User: A lone tryptophan lies in the helical binding site of this target, a GntR C-terminal domain-containing protein from Eubacteriaceae. The binder is a nanobody.

Target: MVEFRECMEEMVLRTAMKKATDGDIVHLSQIIKDIRRSYESGDKEKAAYLDYKFHVAIADICGNPYISKLVNGIYEIFSLSIEDTINTQELFDKAEGYHKEILRCIQEKDVKSIDAAVEKSMTFWHDKDN

Starting binder: QVQLQESGGGLVQPGGSLRLSCAASGFSFEYADMSWVRQAPGEGREWVSRINWDGSSTYYADSVKGRFTIARDNVKNTLYLLMDSLKSDDTAVYYCARTIVGYTVYRSTTYWGQGTQVTVSS

Folding the sequences together gives this model.
């Protein structure tokens, strides 16, 4: 799953980078702000939902319905898990940092930094110790 | 504080029906995926059913498919499990569970209720 997600995420971001408009950048930036607002108000469920919507919005920029279906399909797979030992409250800053970095990469056409950002985000999945 | 309160369990004969309810508070129910999980005596917890946040997708374990129906009421913050054609193998404590699922860095975080006992015996 992690290898598939890493490859998919890199492809989606590189494709979105080529196609994103100024309006897309404004929209993505607003989602990041809404995630922070939801988190600060204590609404972690809404913050998690908006995290998902951020990635759907990036997939939608690609203009390919199969890419959008892949992103939705990965979210559905995550939602089938009933086991976890992770306190997700402590991971918000990492997620926000990742969202801001990939938005910067898209806006500035920074192809070199996309792979590093995605690779770093995949370590969030491997922290078995919390 | 997150609270999940199951109710509606009881003793029923094989072939009978029950409706379980789970009252939820302390979180935004309308953004949460919800599950029913059961635990028979001496066994681990077994996933039974899941419903996504807006109710548009439902999933069932093969052992209950066609007999159980999961439903939610986002106005009343309540999750339901309608159980028909009950069998002795359905005897278990049934737990309501909610899962926070993030796309980026969240792993699933599952919170459990206290459970309600369902006993199916002749």
């Amino acid at each position: 799953m992690v290898e598939f997600r890493e490859c998919m995420e890199e492809m989606v971001l590189r494709t979105a980078m080529k196609k994103a408009t100024d309006g897309d950048i404004v929209h993505l930036s607003q989602i990041i702000k809404d995630i922070r607002r939801s988190y600060e108000s204590g609404d972690k469920e809404k913050a998690a939902y908006l995290d998902y919507k951020f990635h759907v919005a990036i997939a939608d920029i690609c203009g390919n319905p199969y890419i959008s279906k892949l992103v939705n399909g990965i979210y559905e797979i995550f939602s089938l898990s009933i086991e976890d030992t992770i306190n997700t409250q402590e991971l918000f800053d990492k997620a926000e940092g990742y969202h801001k970095e990939i938005l910067r990469c898209i806006q500035e056409k920074d192809v070199k930094s996309i792979d590093a950002a995605v690779e770093k985000s995949m370590t969030f999945w491997h922290d078995k110790d919390n | 504080q997150v609270q999940l309160q199951e109710s509606g369990g009881g003793l029923v004969q094989p072939g009978g029906s029950l409706r379980l309810s789970c009252a939820a508070s302390g979180f935004s129910f309308e953004y949460a995926d919800m599950s029913w999980v059961r635990q028979a005596p001496g066994e681990g917890r077994e996933w039974v059913s899941r419903i996504n946040w807006d109710g548009s997708s439902t999933y069932y374990a093969d052992s209950v498919k066609g007999r159980f129906t999961i439903a939610r009421d986002n106005v009343k913050n309540t999750l339901y499990l309608l159980m028909d054609s009950l069998k002795s193998d359905d005897t278990a404590v049934y737990y309501c569970a909610r899962t926070i699922v993030g796309y980026t860095v969240y792993r699933s975080t599952t919170y459990w209720g206290q459970g309600t006992q369902v006993t199916v015996s002749s």

How are its variants judged?

Advisor: Each design is compared with the best so far, called the reference. Structures and outcomes alike come from computed models of the interface, not from measurement. Substituted positions are always the binder's, and the residues they touch are the target's.

User: Take V to H at position 101, Y to I at 106 and S to H at 108. V101 touches Y75, F78 and S79, Y106 touches A48, and S108 touches S81. What is the consequence for binding?

Advisor: Predicted binding weakens. No reliable pose emerges, so contacts cannot explain why.

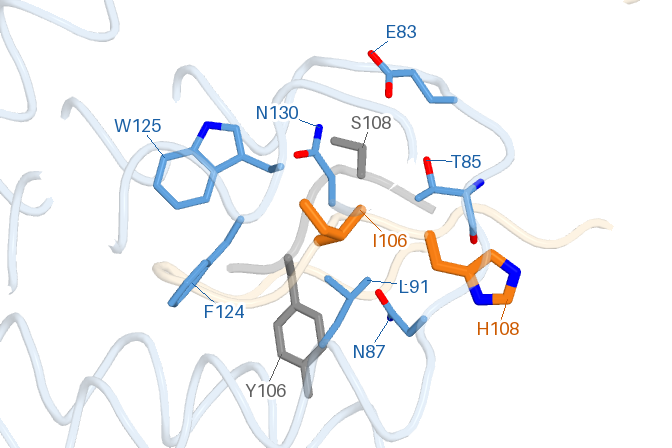
Y to I at 106 and S to H at 108, old side chains gray and new orange, with target residues including L91 and W125 blue. These views use one predicted model apiece and draw its polar contacts as dashes; the discussion ignores those that don't recur across predictions.

User: F27 rests on E45, R50 hydrogen-bonds to S79, and R107 touches W125. Does changing F to H at position 27, R to L at 50 and R to V at 107 sacrifice strength?

Advisor: Yes, predicted strength falls. The binder's placement is uncertain, leaving the cause open.

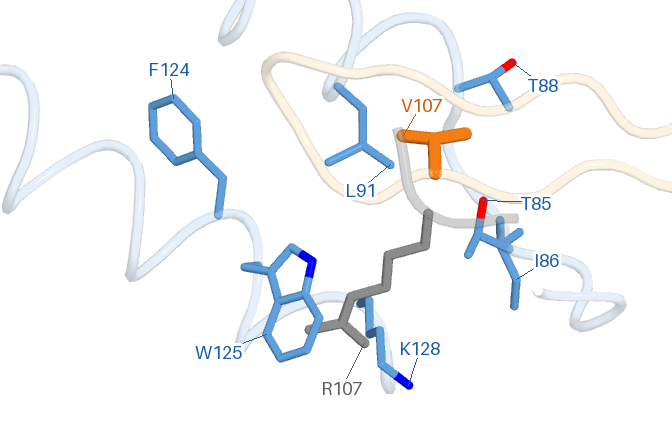
R to V at 107, with target L91 and W125.

User: T104 hydrogen-bonds to D51, H55 and H99, S108 touches S81, and T110 grazes S81 through D84. True or false: T to Q at position 104, S to R at 108 and T to S at 110 boost affinity.

Advisor: False; predicted affinity drops. There is no dependable structure, though glutamine may be too long for threonine's bonds.

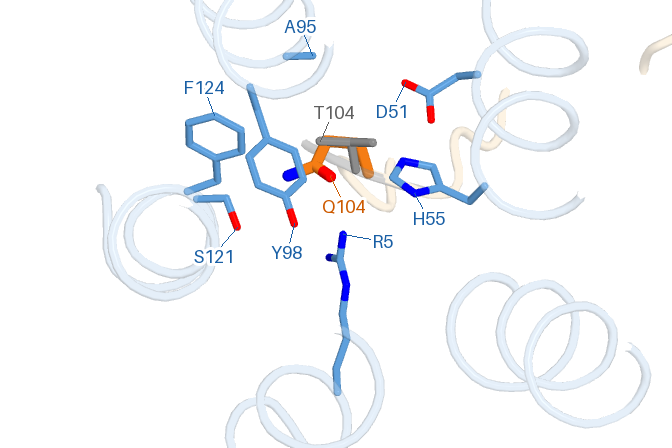
T to Q at 104, with target D51 and H55.

User: What follows from V to F at position 101 and Y to F at 103? V101 lies against Y75, F78 and S79; Y103 nestles among R5, Y52, H55, V71, I74 and Y75, hydrogen-bonding to E9.

Advisor: Predicted binding becomes much stronger, making this the reference. Both rings keep those packing partners, the E9 bond disappears, and binder Y106 reaches target R5. Fuller hydrophobic packing may help, but neither substitution is isolated.

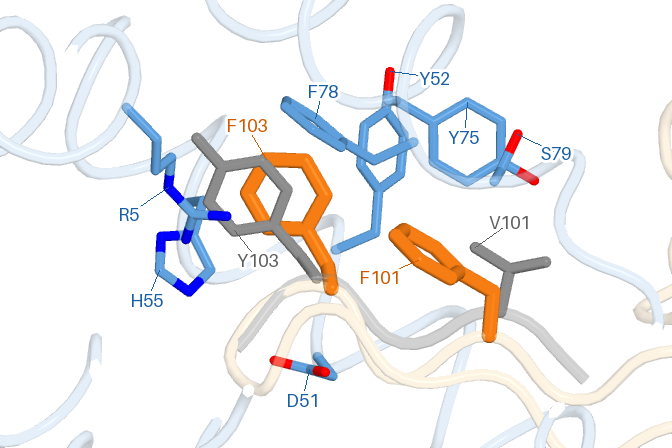
V to F at 101 and Y to F at 103, with target Y52, Y75 and F78.

User: A32 touches E45, while R107 meets I86, L91 and W125. Do A to R at position 32 and R to H at 107 cost strength?

Advisor: Yes, a large loss is predicted. The complex is too uncertain to show why.

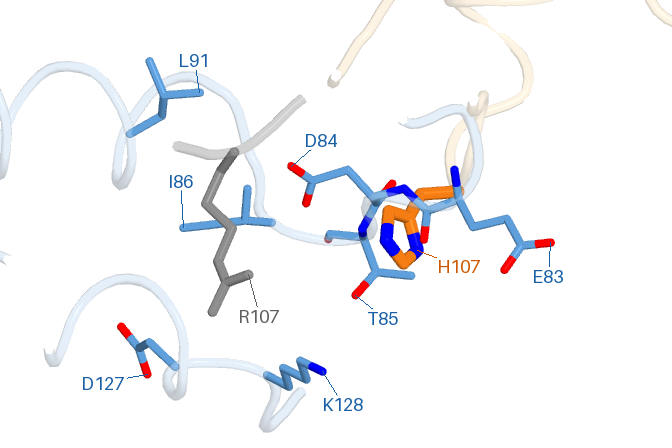
R to H at 107, laid onto the reference pose, with target E83, I86 and L91.

User: G102 grazes D51, F103 fills the pocket by Y52 and Y75, and Y106 contacts R5, I74 and W125. True or false: G to L at position 102, F to Y at 103 and Y to G at 106 raise affinity.

Advisor: True, predicted affinity rises, and this becomes the reference. L102 reaches A48, D51, L91 and F92, Y103 holds the pocket, and G106 only brushes W125. Binder W53 gains target Y52 and Y75. The added packing plausibly outweighs the lost ring.

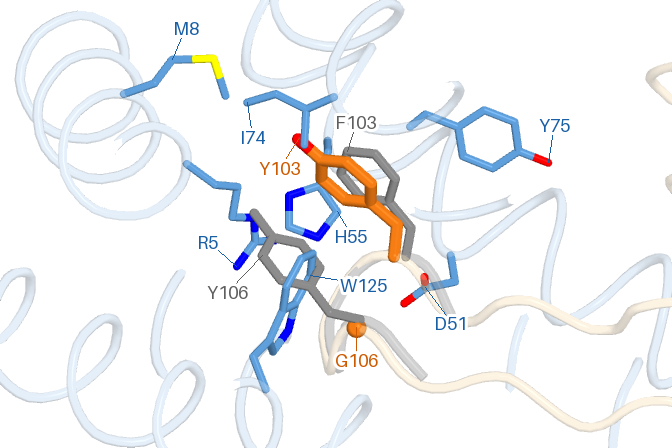
F to Y at 103 and Y to G at 106, with target R5, Y75 and W125.

User: I100 leans on K44 and E45, and Y103 occupies that pocket. What do I to Y at position 100 and Y to S at 103 do?

Advisor: Predicted binding becomes far weaker. No trustworthy pose results, but serine probably leaves the pocket underfilled.

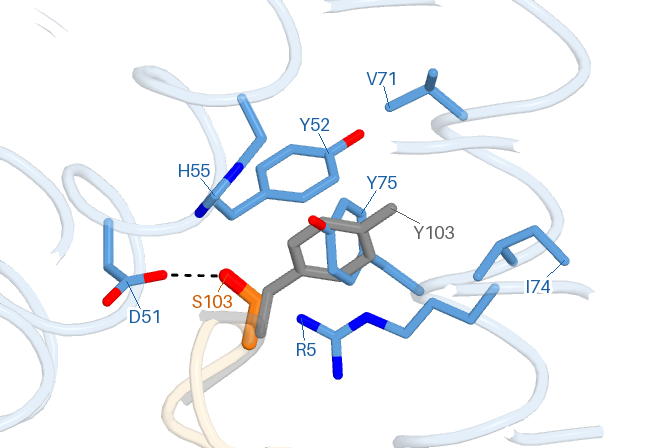
Y to S at 103, with target Y52, H55 and Y75.

User: Is strength sacrificed by Y to H at position 31, L to F at 102 and G to Y at 106? Y31 touches E45, K46 and Y49, L102 touches A48, D51, L91 and F92, and G106 skims W125.

Advisor: Yes, modelled strength declines. Y106 hydrogen-bonds to R5 and E9, and F102 adds A95, but H31 loses Y49 and binder W53 leaves Y52 and Y75. The new bonds apparently fail to repay the lost aromatic packing.

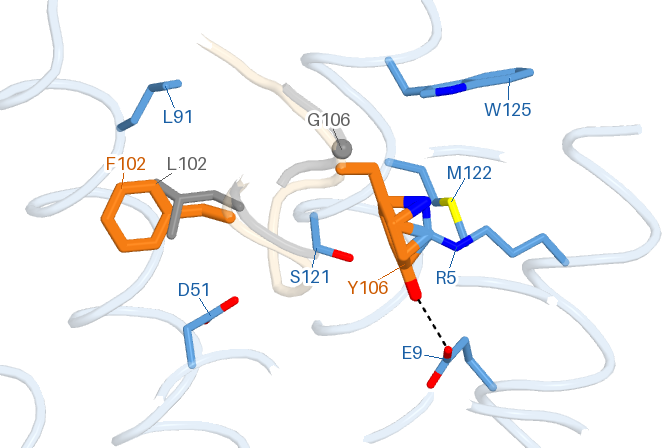
L to F at 102 and G to Y at 106, with target R5, E9 and L91.

User: W53 meets Y49, Y52 and Y75, S57 hydrogen-bonds to E76, and I100 touches K44 and E45. True or false: W to Q at position 53, S to R at 57 and I to T at 100 improve affinity.

Advisor: False; computed affinity falls. R57 forms a salt bridge with E76 and T100 hydrogen-bonds to E45, but Q53 keeps only Y49. Those target tyrosines may prefer a broad ring.

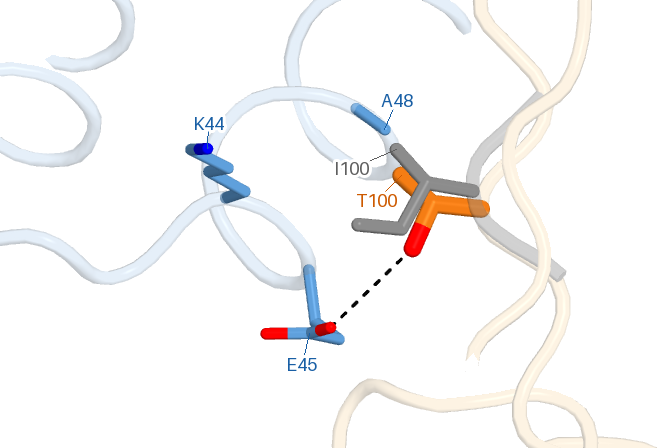
I to T at 100, with target K44, E45 and A48.

User: How does binding respond to S to T at position 28, L to F at 102 and Y to F at 103? S28 hydrogen-bonds to D43, L102 sits by L91 and F92, and Y103's backbone bonds to R5 and D51.

Advisor: It is predicted to weaken. T28 keeps its bond and F102 adds A47, but F103 loses the R5 bond and binder W53 loses Y52 and Y75. The bulkier F102 may nudge the binder aside.

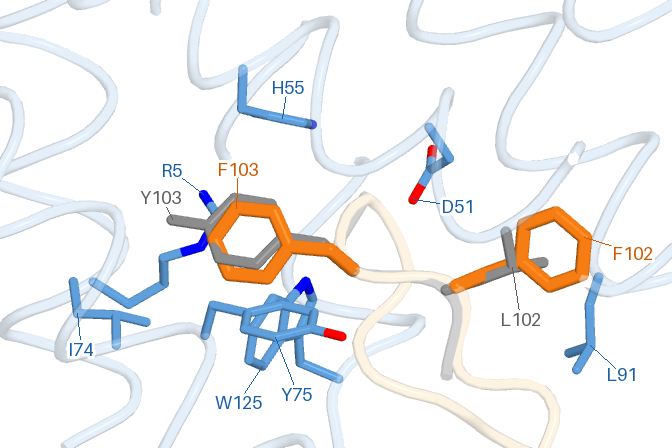
L to F at 102 and Y to F at 103, with target R5, D51 and L91.

User: From those same contacts, do S to K at position 28 and L to F at 102 give up strength?

Advisor: Yes, expected strength drops. K28 touches D43 without a hydrogen bond, and F102 adds A47. Binder W53 loses Y52 and Y75 in every design carrying F102, suggesting an awkward fit, though that substitution never appears alone.

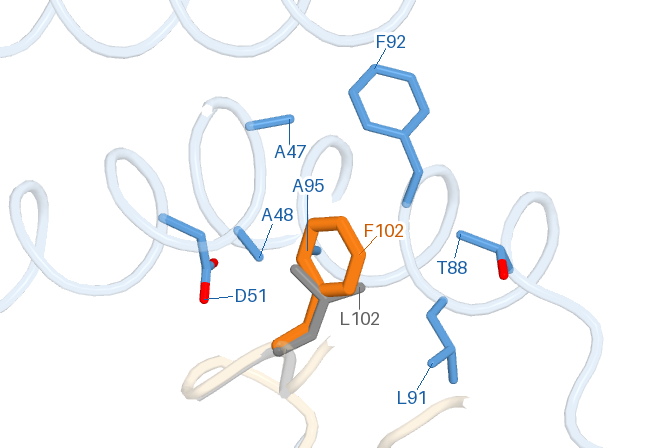
L to F at 102, with target A47, L91 and F92.

User: R98 and R107 form salt bridges with E45 and E83 respectively, and F101 covers Y75, F78 and S79. True or false: R to M at position 98, F to K at 101 and R to D at 107 boost affinity.

Advisor: False; predicted affinity falls sharply. Both bridges vanish, although D107 pairs with K128. K101 bonds to Y75's backbone but brings charge to an aromatic patch, which is probably costly too.

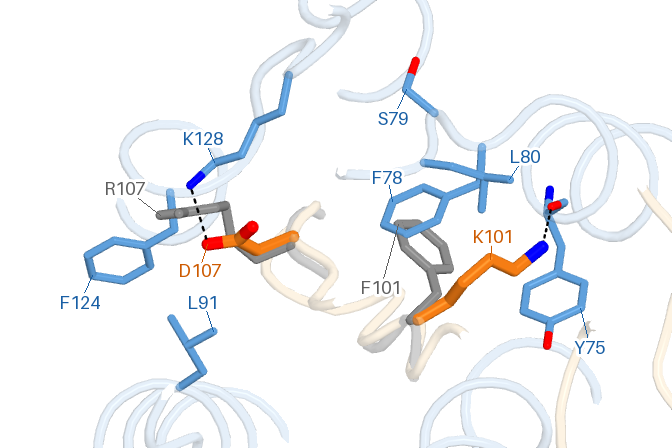
F to K at 101 and R to D at 107, with target Y75, F78 and K128.

User: F27 touches E45, Y31 spans E45, K46 and Y49, and F101 covers that patch. What comes of F to L at position 27, Y to E at 31 and F to Q at 101?

Advisor: Modelled binding becomes much weaker. L27 only grazes D43, E31 retains just Y49, and Q101 bonds to Y75's backbone but loses S79. Removing the rings likely thins the packing.

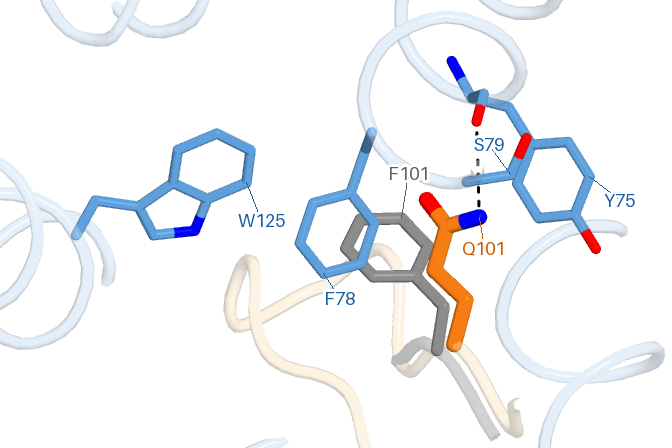
F to Q at 101, with target Y75, F78 and S79.

User: Y31 and W53 both meet Y49, and T104 hydrogen-bonds to D51, H55 and H99. Do Y to D at position 31, W to N at 53 and T to N at 104 sacrifice strength?

Advisor: Yes, heavily, according to the prediction. D31 sits near the like-charged D43, N53 hardly reaches Y49, and N104 merely touches Y98. Repulsion, lost packing and lost bonds may all contribute.

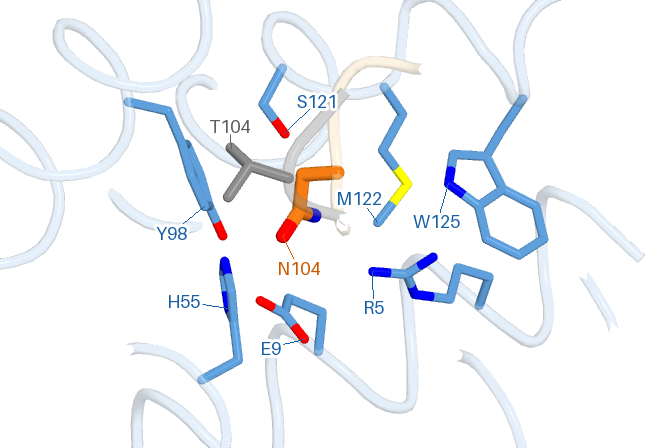
T to N at 104, with target H55 and Y98.

User: I100 touches K44 and E45, T104 holds that network, and S108 bonds to S81 and E83. True or false: I to S at position 100, T to W at 104 and S to Y at 108 increase affinity.

Advisor: False; computed affinity plunges. The binder shifts, with S100 grazing A48, Y108 on I86, and W104 against residues including Y98, M122 and W125. Tryptophan seems too large for threonine's niche.

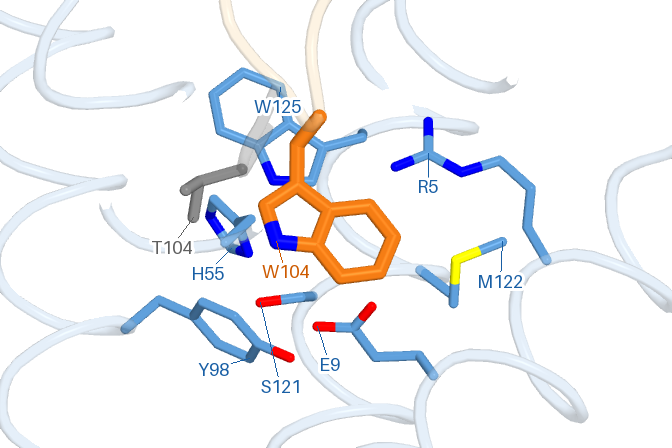
T to W at 104, with target Y98, M122 and W125.

User: What happens with S to E at position 57, T to Y at 104 and V to M at 105? S57 bonds to E76, T104 to D51, H55 and H99, and V105 touches K94, A95 and F124.

Advisor: Far weaker binding is expected. E57 faces the negative E76, Y104 trades those bonds for packing, and M105 touches L91 and F124. Repulsion and the missing network are likely causes.

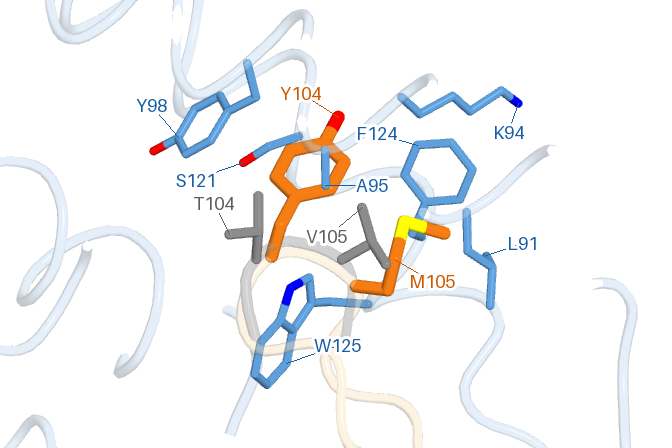
T to Y at 104 and V to M at 105, with target L91, Y98 and F124.

User: F101 covers Y75, F78 and S79, L102 meets A48, D51, L91 and F92, and V105 meets K94, A95 and F124. Do F to V at position 101, L to I at 102 and V to I at 105 cost strength?

Advisor: No, predicted strength improves, and this becomes the reference. V101 keeps the same partners, I102 settles on T88, L91 and F92, and I105 adds L91. Together, these branched side chains may fit that helix's nonpolar face more closely.

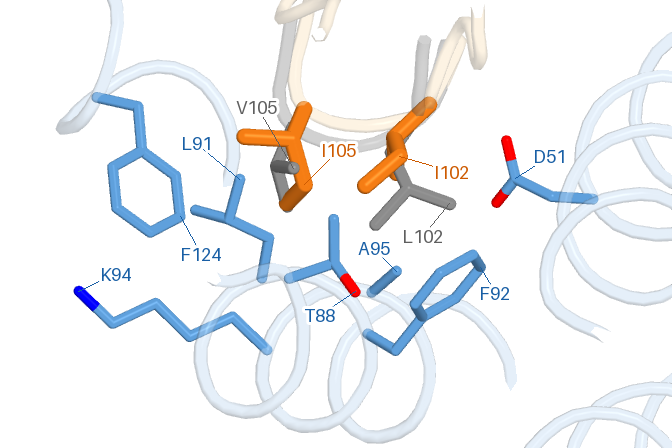
L to I at 102 and V to I at 105, with target T88, L91 and F124.

User: Y103 fills its pocket, and T104 bonds to D51, H55 and H99. True or false: Y to V at position 103 and T to D at 104 boost affinity.

Advisor: False; predicted affinity drops steeply. V103 keeps its backbone bonds but packs against only Y75 and F78. D104 retains the histidine bonds and pairs with R5, yet approaches the acidic E9 and D51. An emptier pocket and repulsion probably dominate.

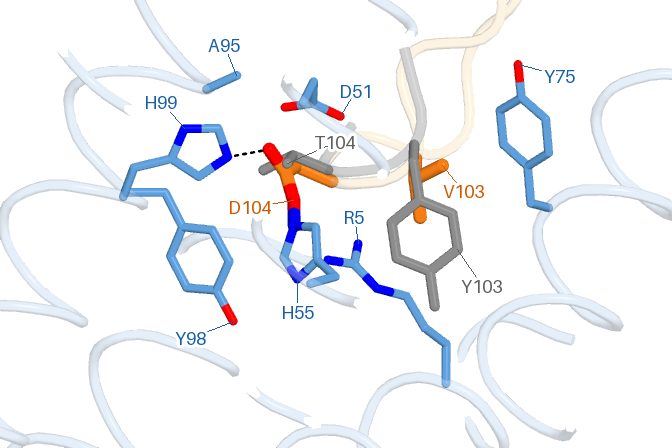
Y to V at 103 and T to D at 104, with target R5, D51 and Y75.

User: Which design ranks best overall?

Advisor: The current reference, predicted to bind far better than the start. Its net substitutions are G to I at position 102, V to I at 105 and Y to G at 106.

Its sequence: QVQLQESGGGLVQPGGSLRLSCAASGFSFEYADMSWVRQAPGEGREWVSRINWDGSSTYYADSVKGRFTIARDNVKNTLYLLMDSLKSDDTAVYYCARTIVIYTIGRSTTYWGQGTQVTVSS

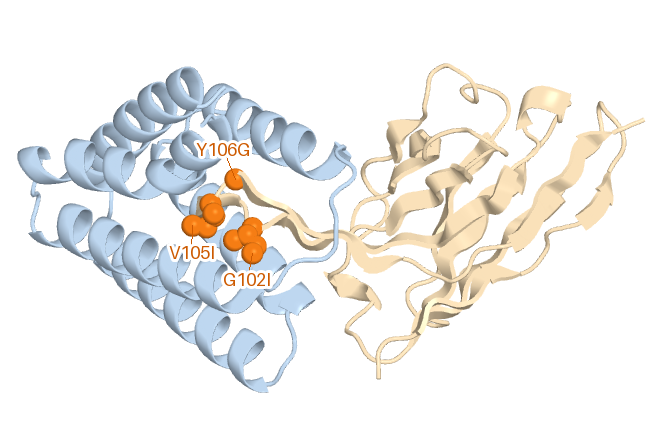
The whole final complex, target pale blue and binder pale orange, with side chains differing from the start as orange spheres.

User: What does this target want from a binder?

Advisor: The predictions favor an interface centered on the binder's CDR3 loop, though grouped substitutions make each preference an inference. Position 103 suits Y or F in the pocket by target Y52 and Y75. Position 104 suits threonine, small enough to bond with target D51, H55 and H99. Nonpolar side chains flank them: V or F at 101, I or L at 102, and I or V at 105, while glycine suffices at 106.

Farther out, the predictions favor binder Y31 and W53 against the target's tyrosines, and binder R98 paired with target E45. They disfavor small residues at 103, bulkier or acidic ones at 104, polar ones at 101, phenylalanine at 102, and acids facing target D43 or E76.